Reading a nanobody interface, edit by edit

The starting design is a nanobody modelled against a DUF5629 domain-containing protein from an unclassified Pseudomonas, which it meets with all three CDR loops and part of its framework. Every verdict on binding here comes from scoring the interface of a predicted structure, with nothing measured.

Target: MTQTLLTTIPTSDMLVIDGLYTFDFRLEDQHLHITTTEGREEKRWNFDLQQLQAATFDEASQSWTLTDGTGEHRLVCMNGATGNNNDEDEADDDA

Starting design: DVQLVESGGGLVQPGGSLRLSCAASESIFSLYDIAWYRQGPGEQRELVAVINTRGRIFYADSVKGRFTISRDNAKNMVYLLMSNLRPEDTAVYYCNRDENYPWGQGTQVTVSS

Predicted structure:
Amino acid sequence: MTQTLLTTIPTSDMLVIDGLYTFDFRLEDQHLHITTTEGREEKRWNFDLQQLQAATFDEASQSWTLTDGTGEHRLVCMNGATGNNNDEDEADDDA
Amino acid sequence: DVQLVESGGGLVQPGGSLRLSCAASESIFSLYDIAWYRQGPGEQRELVAVINTRGRIFYADSVKGRFTISRDNAKNMVYLLMSNLRPEDTAVYYCNRDENYPWGQGTQVTVSS
């Protein structure tokens, strides 16, 4: 099991979930917690181990499909670099 | 209902620089993340950079160290400063708030000697 969400999420710099970008995600006790805002609305997703293990990867779109209690979701795990507007490194150490 | 308009593209030599602009007709950028994407000839659209409402930034590996995204919420502008351009950066560049929002016409960037 070398290519799974459990092994991919810890090295990801940003996620795209259902088309929305987020830097606020964590994998704790094999549960994935994702939050983001769209306008003034906060949105959250939570996936347990069974749901994470059932995720399927689509090579054509380079995305994962997984399901929770609200339905099916599409997740893209992005590797890259992070930063901020100030051109200083101090603000990014908690990413 | 709010239209995002890309501009600033053009023809440039390898190693050159361009600054792209993403403009909106209303004050929406303080509420939404803004991303730049690009689509090369015969290729799928790919994410290039994202700036969220708090100024957190993501860059794809292919542009890290060469491209800089920034936002000016007072002017309803987001910019992509592209430096050290390469032929593989040739593409139509788009900005958008999320992948579900309608796409604009984009702005063509061509890097050729």

Numbering is sequential along each chain, not an antibody scheme, and residues are the binder's unless marked as the target's. CDR1 lies against target Tyr21 and Glu38 to Arg40. CDR2 covers target Met14 and Phe23 and pairs, backbone to backbone, with the target strand from Ala81 to Asn85. CDR3 meets target Asp18 to Leu20. Each step edits the running best, initially this design, and its edits are kept only if they improve on it.

What happens with Val50→Met, Asn52→Asp and Ile57→Thr, all in CDR2?

Prediction: The variant scores above the start and becomes the running best. The longer Met50 keeps valine's contacts with target Met14 and Tyr21 and also reaches target Phe23, which Asp52 touches as asparagine did. Thr57 retains the backbone bond to target Gly83 and adds another through its hydroxyl. Nearby, Arg56 gains a salt bridge to target Asp24. This step cannot apportion the credit.

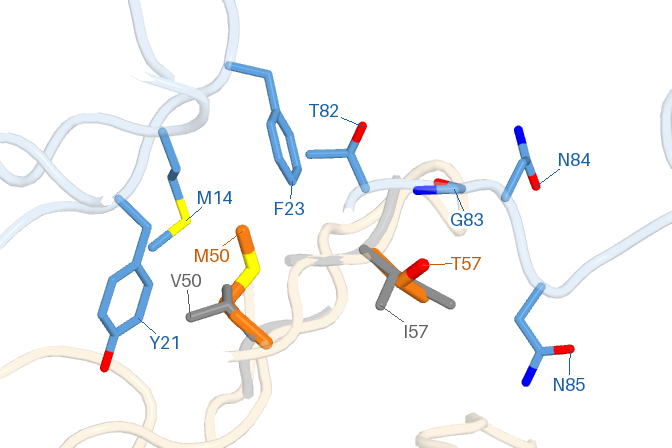
Ile57→Thr and Val50→Met, old side chains gray and new ones orange, with target Met14, Tyr21, Phe23 and Gly83 in blue. Each close-up shows one of several predicted models, with close polar atoms joined by dashes; a bond that most other predictions lack is treated as absent in the text.

How does Asp52→Tyr fare?

Prediction: It scores far below the running best. Aspartate rests against target Phe23, whereas the tyrosine variant has no reliable placement. The ring may be too bulky here.

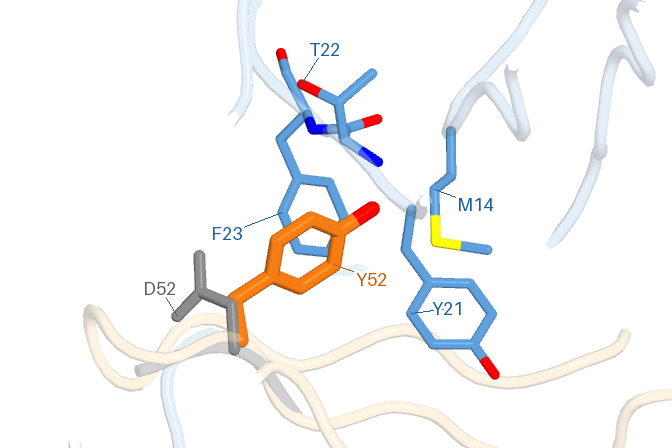
Asp52→Tyr, laid onto the earlier design's pose, near target Met14, Tyr21 and Phe23.

What about Leu31→Ile and Ala35→Phe in CDR1, with Tyr59→Phe in CDR2?

Prediction: Binding is much less likely, by the model. Ile31 stays against target Gly39 but loses leucine's contact with target Arg40, while Phe59 keeps the backbone bond to target Ala81. Phe35 touches target Tyr21 as alanine did, but Asp33 and Tyr37 lose their hold on that ring, suggesting crowding.

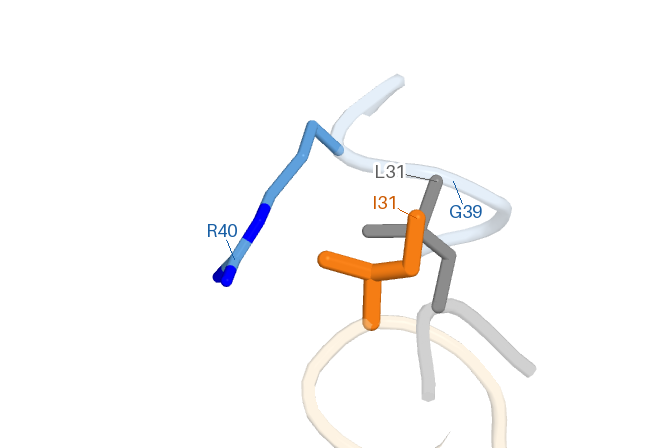
Leu31→Ile beside target Gly39 and Arg40.

What does Phe58→Met do in CDR2?

Prediction: This design scores far below the running best. Phenylalanine spans target Asp13, Met14, Phe23 and Met78 to Gly80, and with methionine the model cannot settle on a pose. A flexible chain probably cannot replace that broad, flat surface.

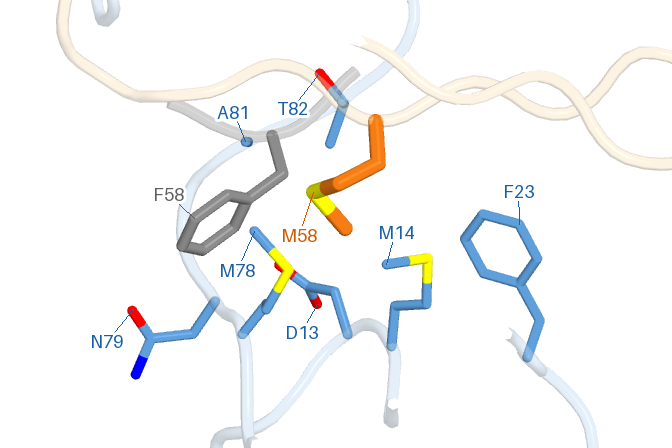
Phe58→Met among target Met14, Phe23 and Met78.

And Phe58→Leu together with Tyr59→Phe?

Prediction: The pair scores below the running best. Leu58 still reaches target Met14, Phe23 and Gly80 but gives up target Asp13, Met78 and Asn79. Phe59 preserves its backbone bond, so thinner packing at 58 is the likelier cause.

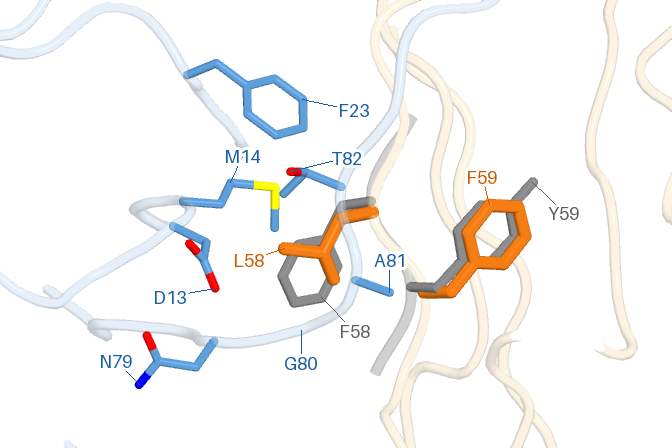
Phe58→Leu and Tyr59→Phe with target Met14, Phe23, Gly80 and Ala81.

Where do Asp33→Glu, Tyr59→Trp and Asn96→Val, one in each CDR, leave the design?

Prediction: It is less likely to bind, by the model. Glu33 stays on target Tyr21 and adds a hydrogen bond to target Thr36. Trp59 adds packing along target Ala81 to Gly83, and position 96 only grazes target Tyr21 either way. These contacts do not explain the decline.

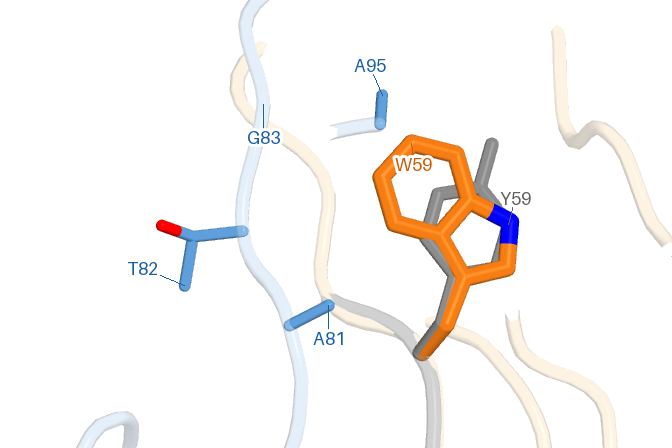
Tyr59→Trp along target Ala81, Thr82 and Gly83.

What follows from Ala35→Ser with Phe58→Leu?

Prediction: The result scores far below the running best. Ala35 sat on target Tyr21 and Phe58 on the patch around target Met14, and now no dependable pose emerges. The earlier Leu58 variant kept a pose, so a polar serine at 35 may add to the cost.

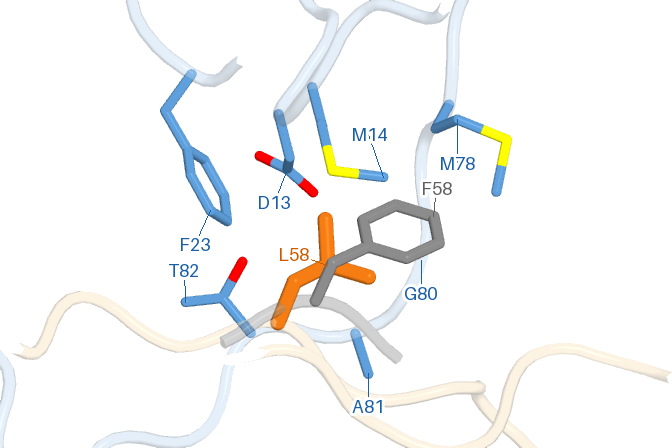
Phe58→Leu near target Met14, Phe23 and Met78.

How does Asp33→Glu do alone?

Prediction: It scores below the running best. Aspartate lies against target Tyr21, while glutamate only brushes target Tyr21 and Thr37. With the charge unchanged, the extra length appears to fit less well.

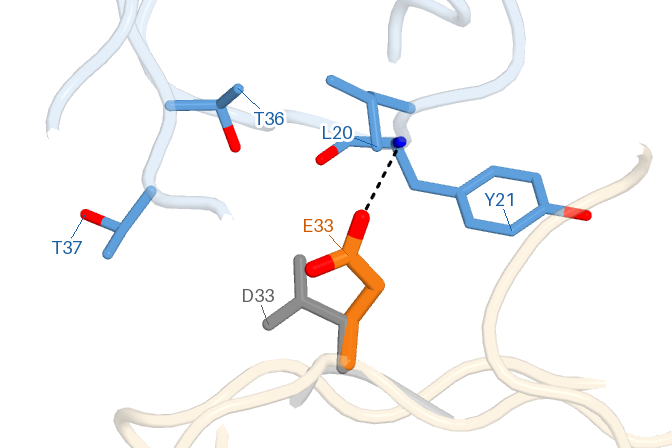
Asp33→Glu beside target Tyr21, Thr36 and Thr37.

What comes of Arg54→Asn and Arg56→Tyr in CDR2?

Prediction: By the model, the variant is less likely to bind. Position 54 loses a faint touch on target Asn84. Tyr56 stays on target Phe23, spreads over target Thr82 to Asn84 and hydrogen-bonds to that threonine, but the salt bridge to target Asp24 is gone. The charge pair may be worth more than the added surface.

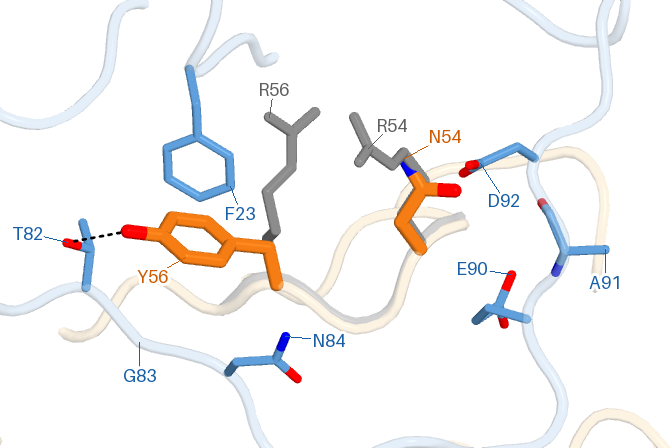
Arg56→Tyr and Arg54→Asn with target Phe23, Thr82, Gly83 and Asn84.

What if Phe29→Ala, Met50→Val and Phe58→Gly come together?

Prediction: They score far below the running best, and the binder's placement becomes uncertain. Phe29 in CDR1 had no consistent target contact, but Met50 and Phe58 both covered target Met14 and Phe23. Shrinking them plausibly strips away hydrophobic packing.

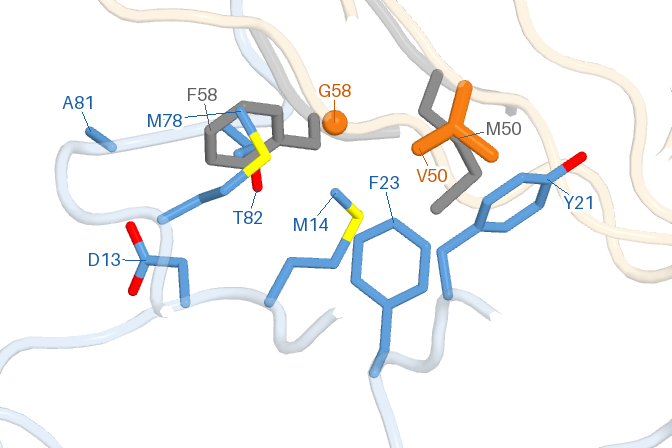
Phe58→Gly and Met50→Val facing target Met14, Tyr21, Phe23 and Met78.

How do Phe58→Tyr and Tyr59→Pro compare?

Prediction: Modelled binding is much less likely, with no convincing pose. Tyrosine brings a hydroxyl to the largely nonpolar patch around target Met14, and proline could disturb the backbone pairing of position 59 with target Ala81. Either could be responsible.

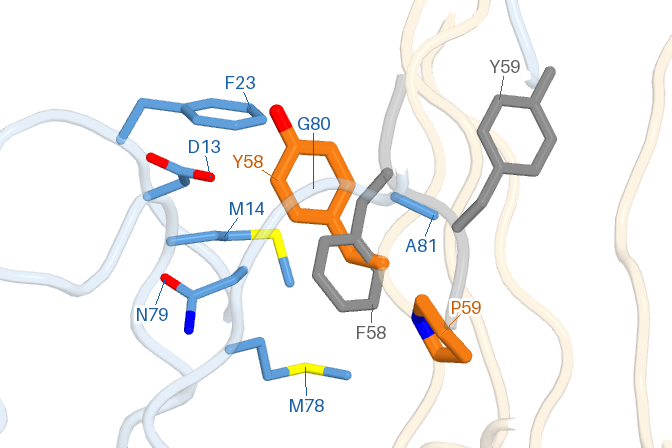
Phe58→Tyr and Tyr59→Pro near target Met14, Phe23 and Ala81.

What is the effect of Gly55→Arg in CDR2 and Arg97→Ser in CDR3?

Prediction: The design scores above the running best, and both edits carry forward. Arg55 keeps glycine's backbone bond to target Asn85 and adds packing against target Asn85 and Asn86. Position 97 remains marginal, skimming target Leu20 and Tyr21 instead of target Tyr21 and Glu38, but neighbouring Asn96 gains a backbone hydrogen bond to target Tyr21. A smaller residue may let CDR3 settle.

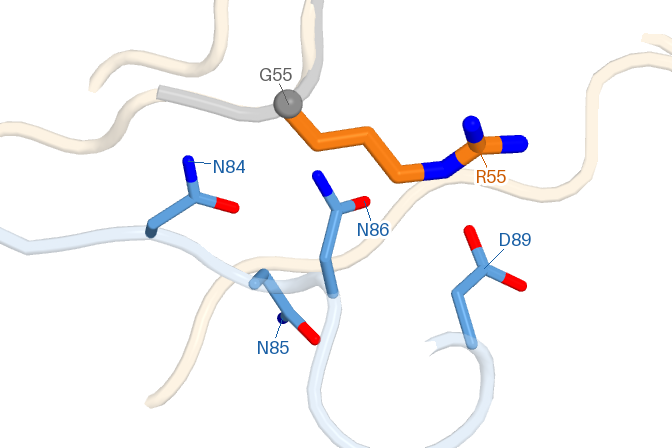
Gly55→Arg alongside target Asn84, Asn85 and Asn86.

What happens when Met50→Val and Thr57→Ile restore two starting residues?

Prediction: The variant scores far below the running best. Val50 falls short of target Phe23, Ile57 touches target Gly83 without threonine's hydrogen bonds, and framework Leu47 leaves target Met14 and Tyr21. This supports Met50 and Thr57 as a pair, without separating them.

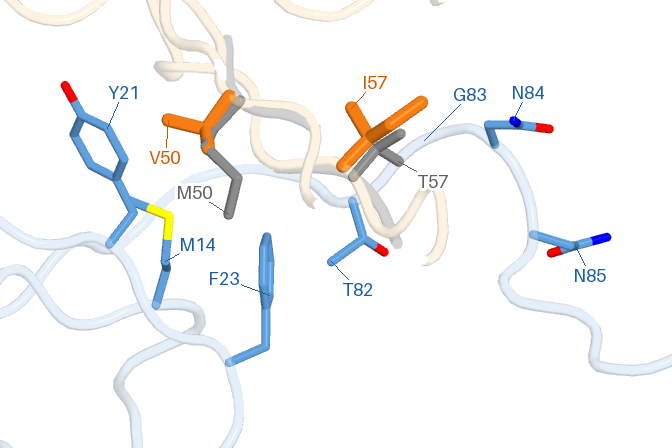
Thr57→Ile and Met50→Val with target Met14, Tyr21, Phe23 and Gly83.

What about Phe58→Val, Ser97→Glu and Asp98→Glu?

Prediction: The model finds binding much less likely and offers no trustworthy pose. Valine probably covers less of the patch around target Met14 than the ring did. Asp98 already sat near target Glu38, so two glutamates may add repulsion.

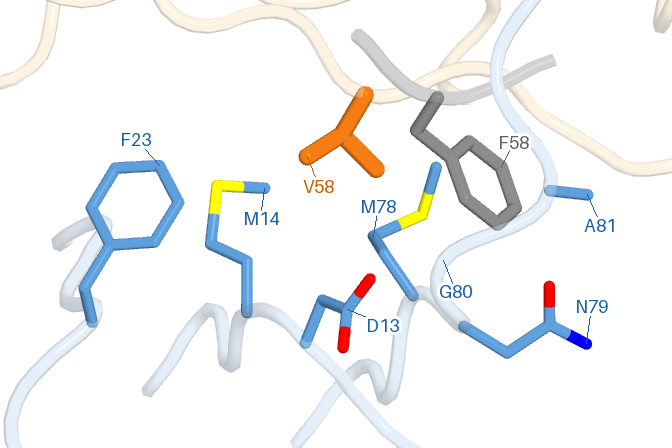
Phe58→Val among target Met14, Phe23 and Met78.

How does Asp98→Asn fare in CDR3?

Prediction: The design is more likely to bind, by the model, and becomes the running best. Aspartate lay against target Leu20 with its negative charge close to target Glu38. Asparagine, similar in shape but neutral, keeps that packing, reaches target Gly19 and hydrogen-bonds to the glutamate, apparently turning repulsion into attraction.

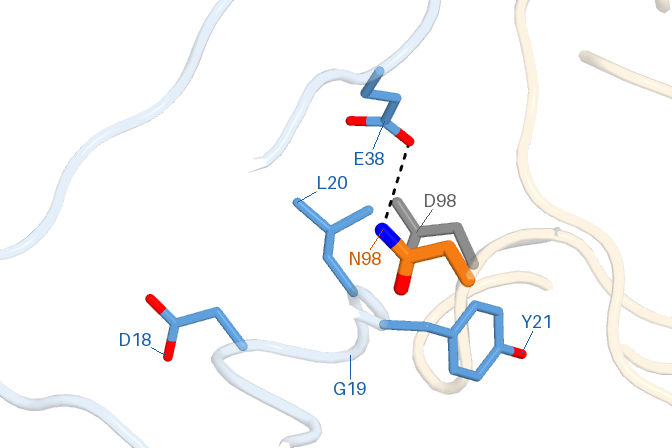
Asp98→Asn beside target Gly19, Leu20 and Glu38.

What does Ala35→Tyr do?

Prediction: It scores far below the running best. Both residues touch target Tyr21, but with tyrosine Met50 loses that ring while Glu99 picks it up, and Leu47 loses target Met14. As with Phe35, bulk seems to disrupt the neighbours' packing.

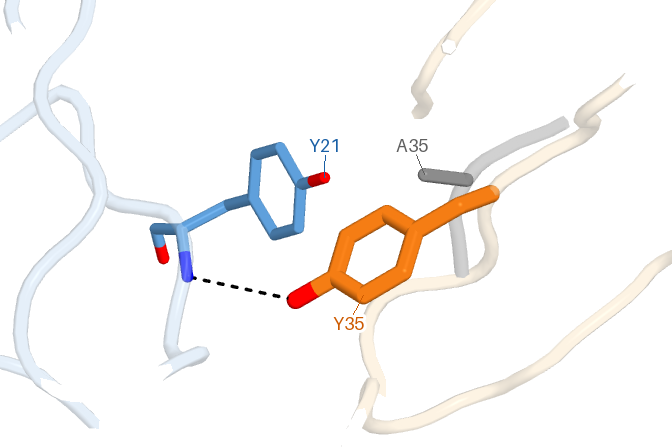
Ala35→Tyr against target Tyr21.

And Ser97→Arg by itself?

Prediction: Binding becomes much less likely, by the model. Neither residue does more than skim the target, yet with arginine Tyr37 loses its packing against target Tyr21, and Leu47 and Met50 lose target Met14. Serine therefore matters in its own right, probably through how the binder seats.

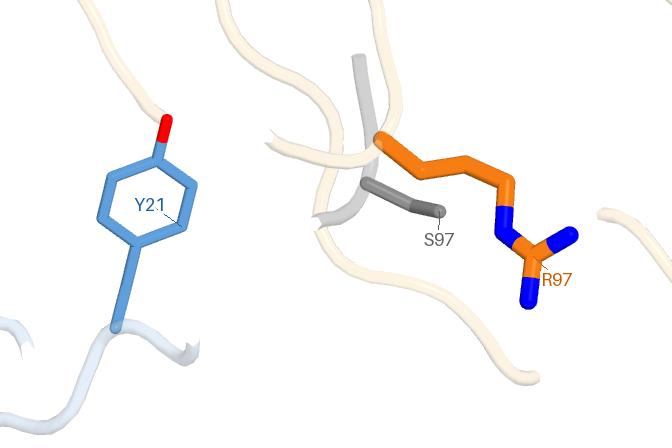
Ser97→Arg near target Tyr21.

Where does Phe58→Pro land?

Prediction: It scores far below the running best, with no reliable placement. Proline removes the ring that covered target Met14, Phe23 and Met78, and may also distort the backbone pairing on either side.

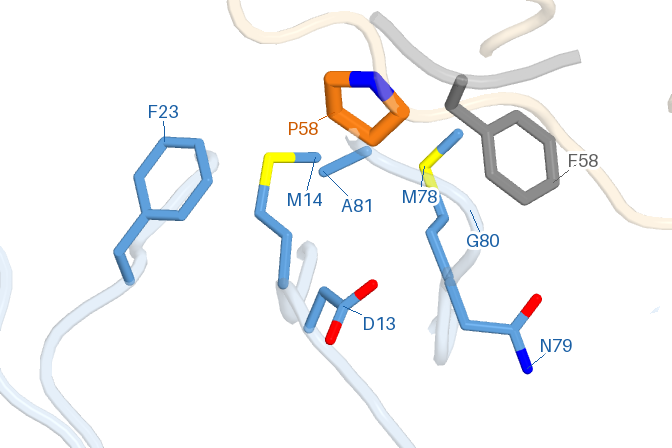
Phe58→Pro with target Met14, Phe23 and Met78.

The overall best carries Val50→Met, Asn52→Asp, Gly55→Arg, Ile57→Thr, Arg97→Ser and Asp98→Asn. It scores far above the start, and its interface is predicted with confidence.

Final design: DVQLVESGGGLVQPGGSLRLSCAASESIFSLYDIAWYRQGPGEQRELVAMIDTRRRTFYADSVKGRFTISRDNAKNMVYLLMSNLRPEDTAVYYCNSNENYPWGQGTQVTVSS

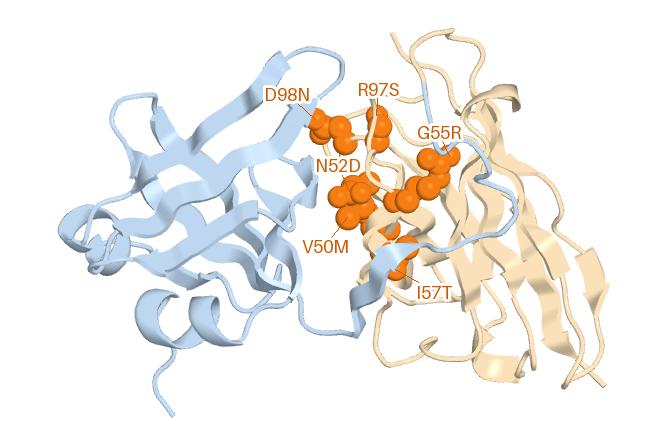
The whole final complex, target pale blue and binder pale orange, with side chains that differ from the start as orange spheres.

The predictions favor a binder that covers target Met14, Tyr21, Phe23 and Met78 with phenylalanine at 58 and methionine at 50, supported by framework Tyr37 and Leu47. They favor CDR2 backbone pairing through positions 55, 57 and 59, with threonine's hydroxyl at 57, and an arginine at 56 facing target Asp24. In CDR3 they prefer a small serine at 97 and a neutral hydrogen-bonding asparagine at 98. Arg55 is kept but never tested alone.

They disfavor aromatic bulk at 35 or 52, a longer acid at 33, arginine at 97 and negative charge beside target Glu38. Every variant that replaces Phe58, alone or in combination, is predicted to be less likely to bind.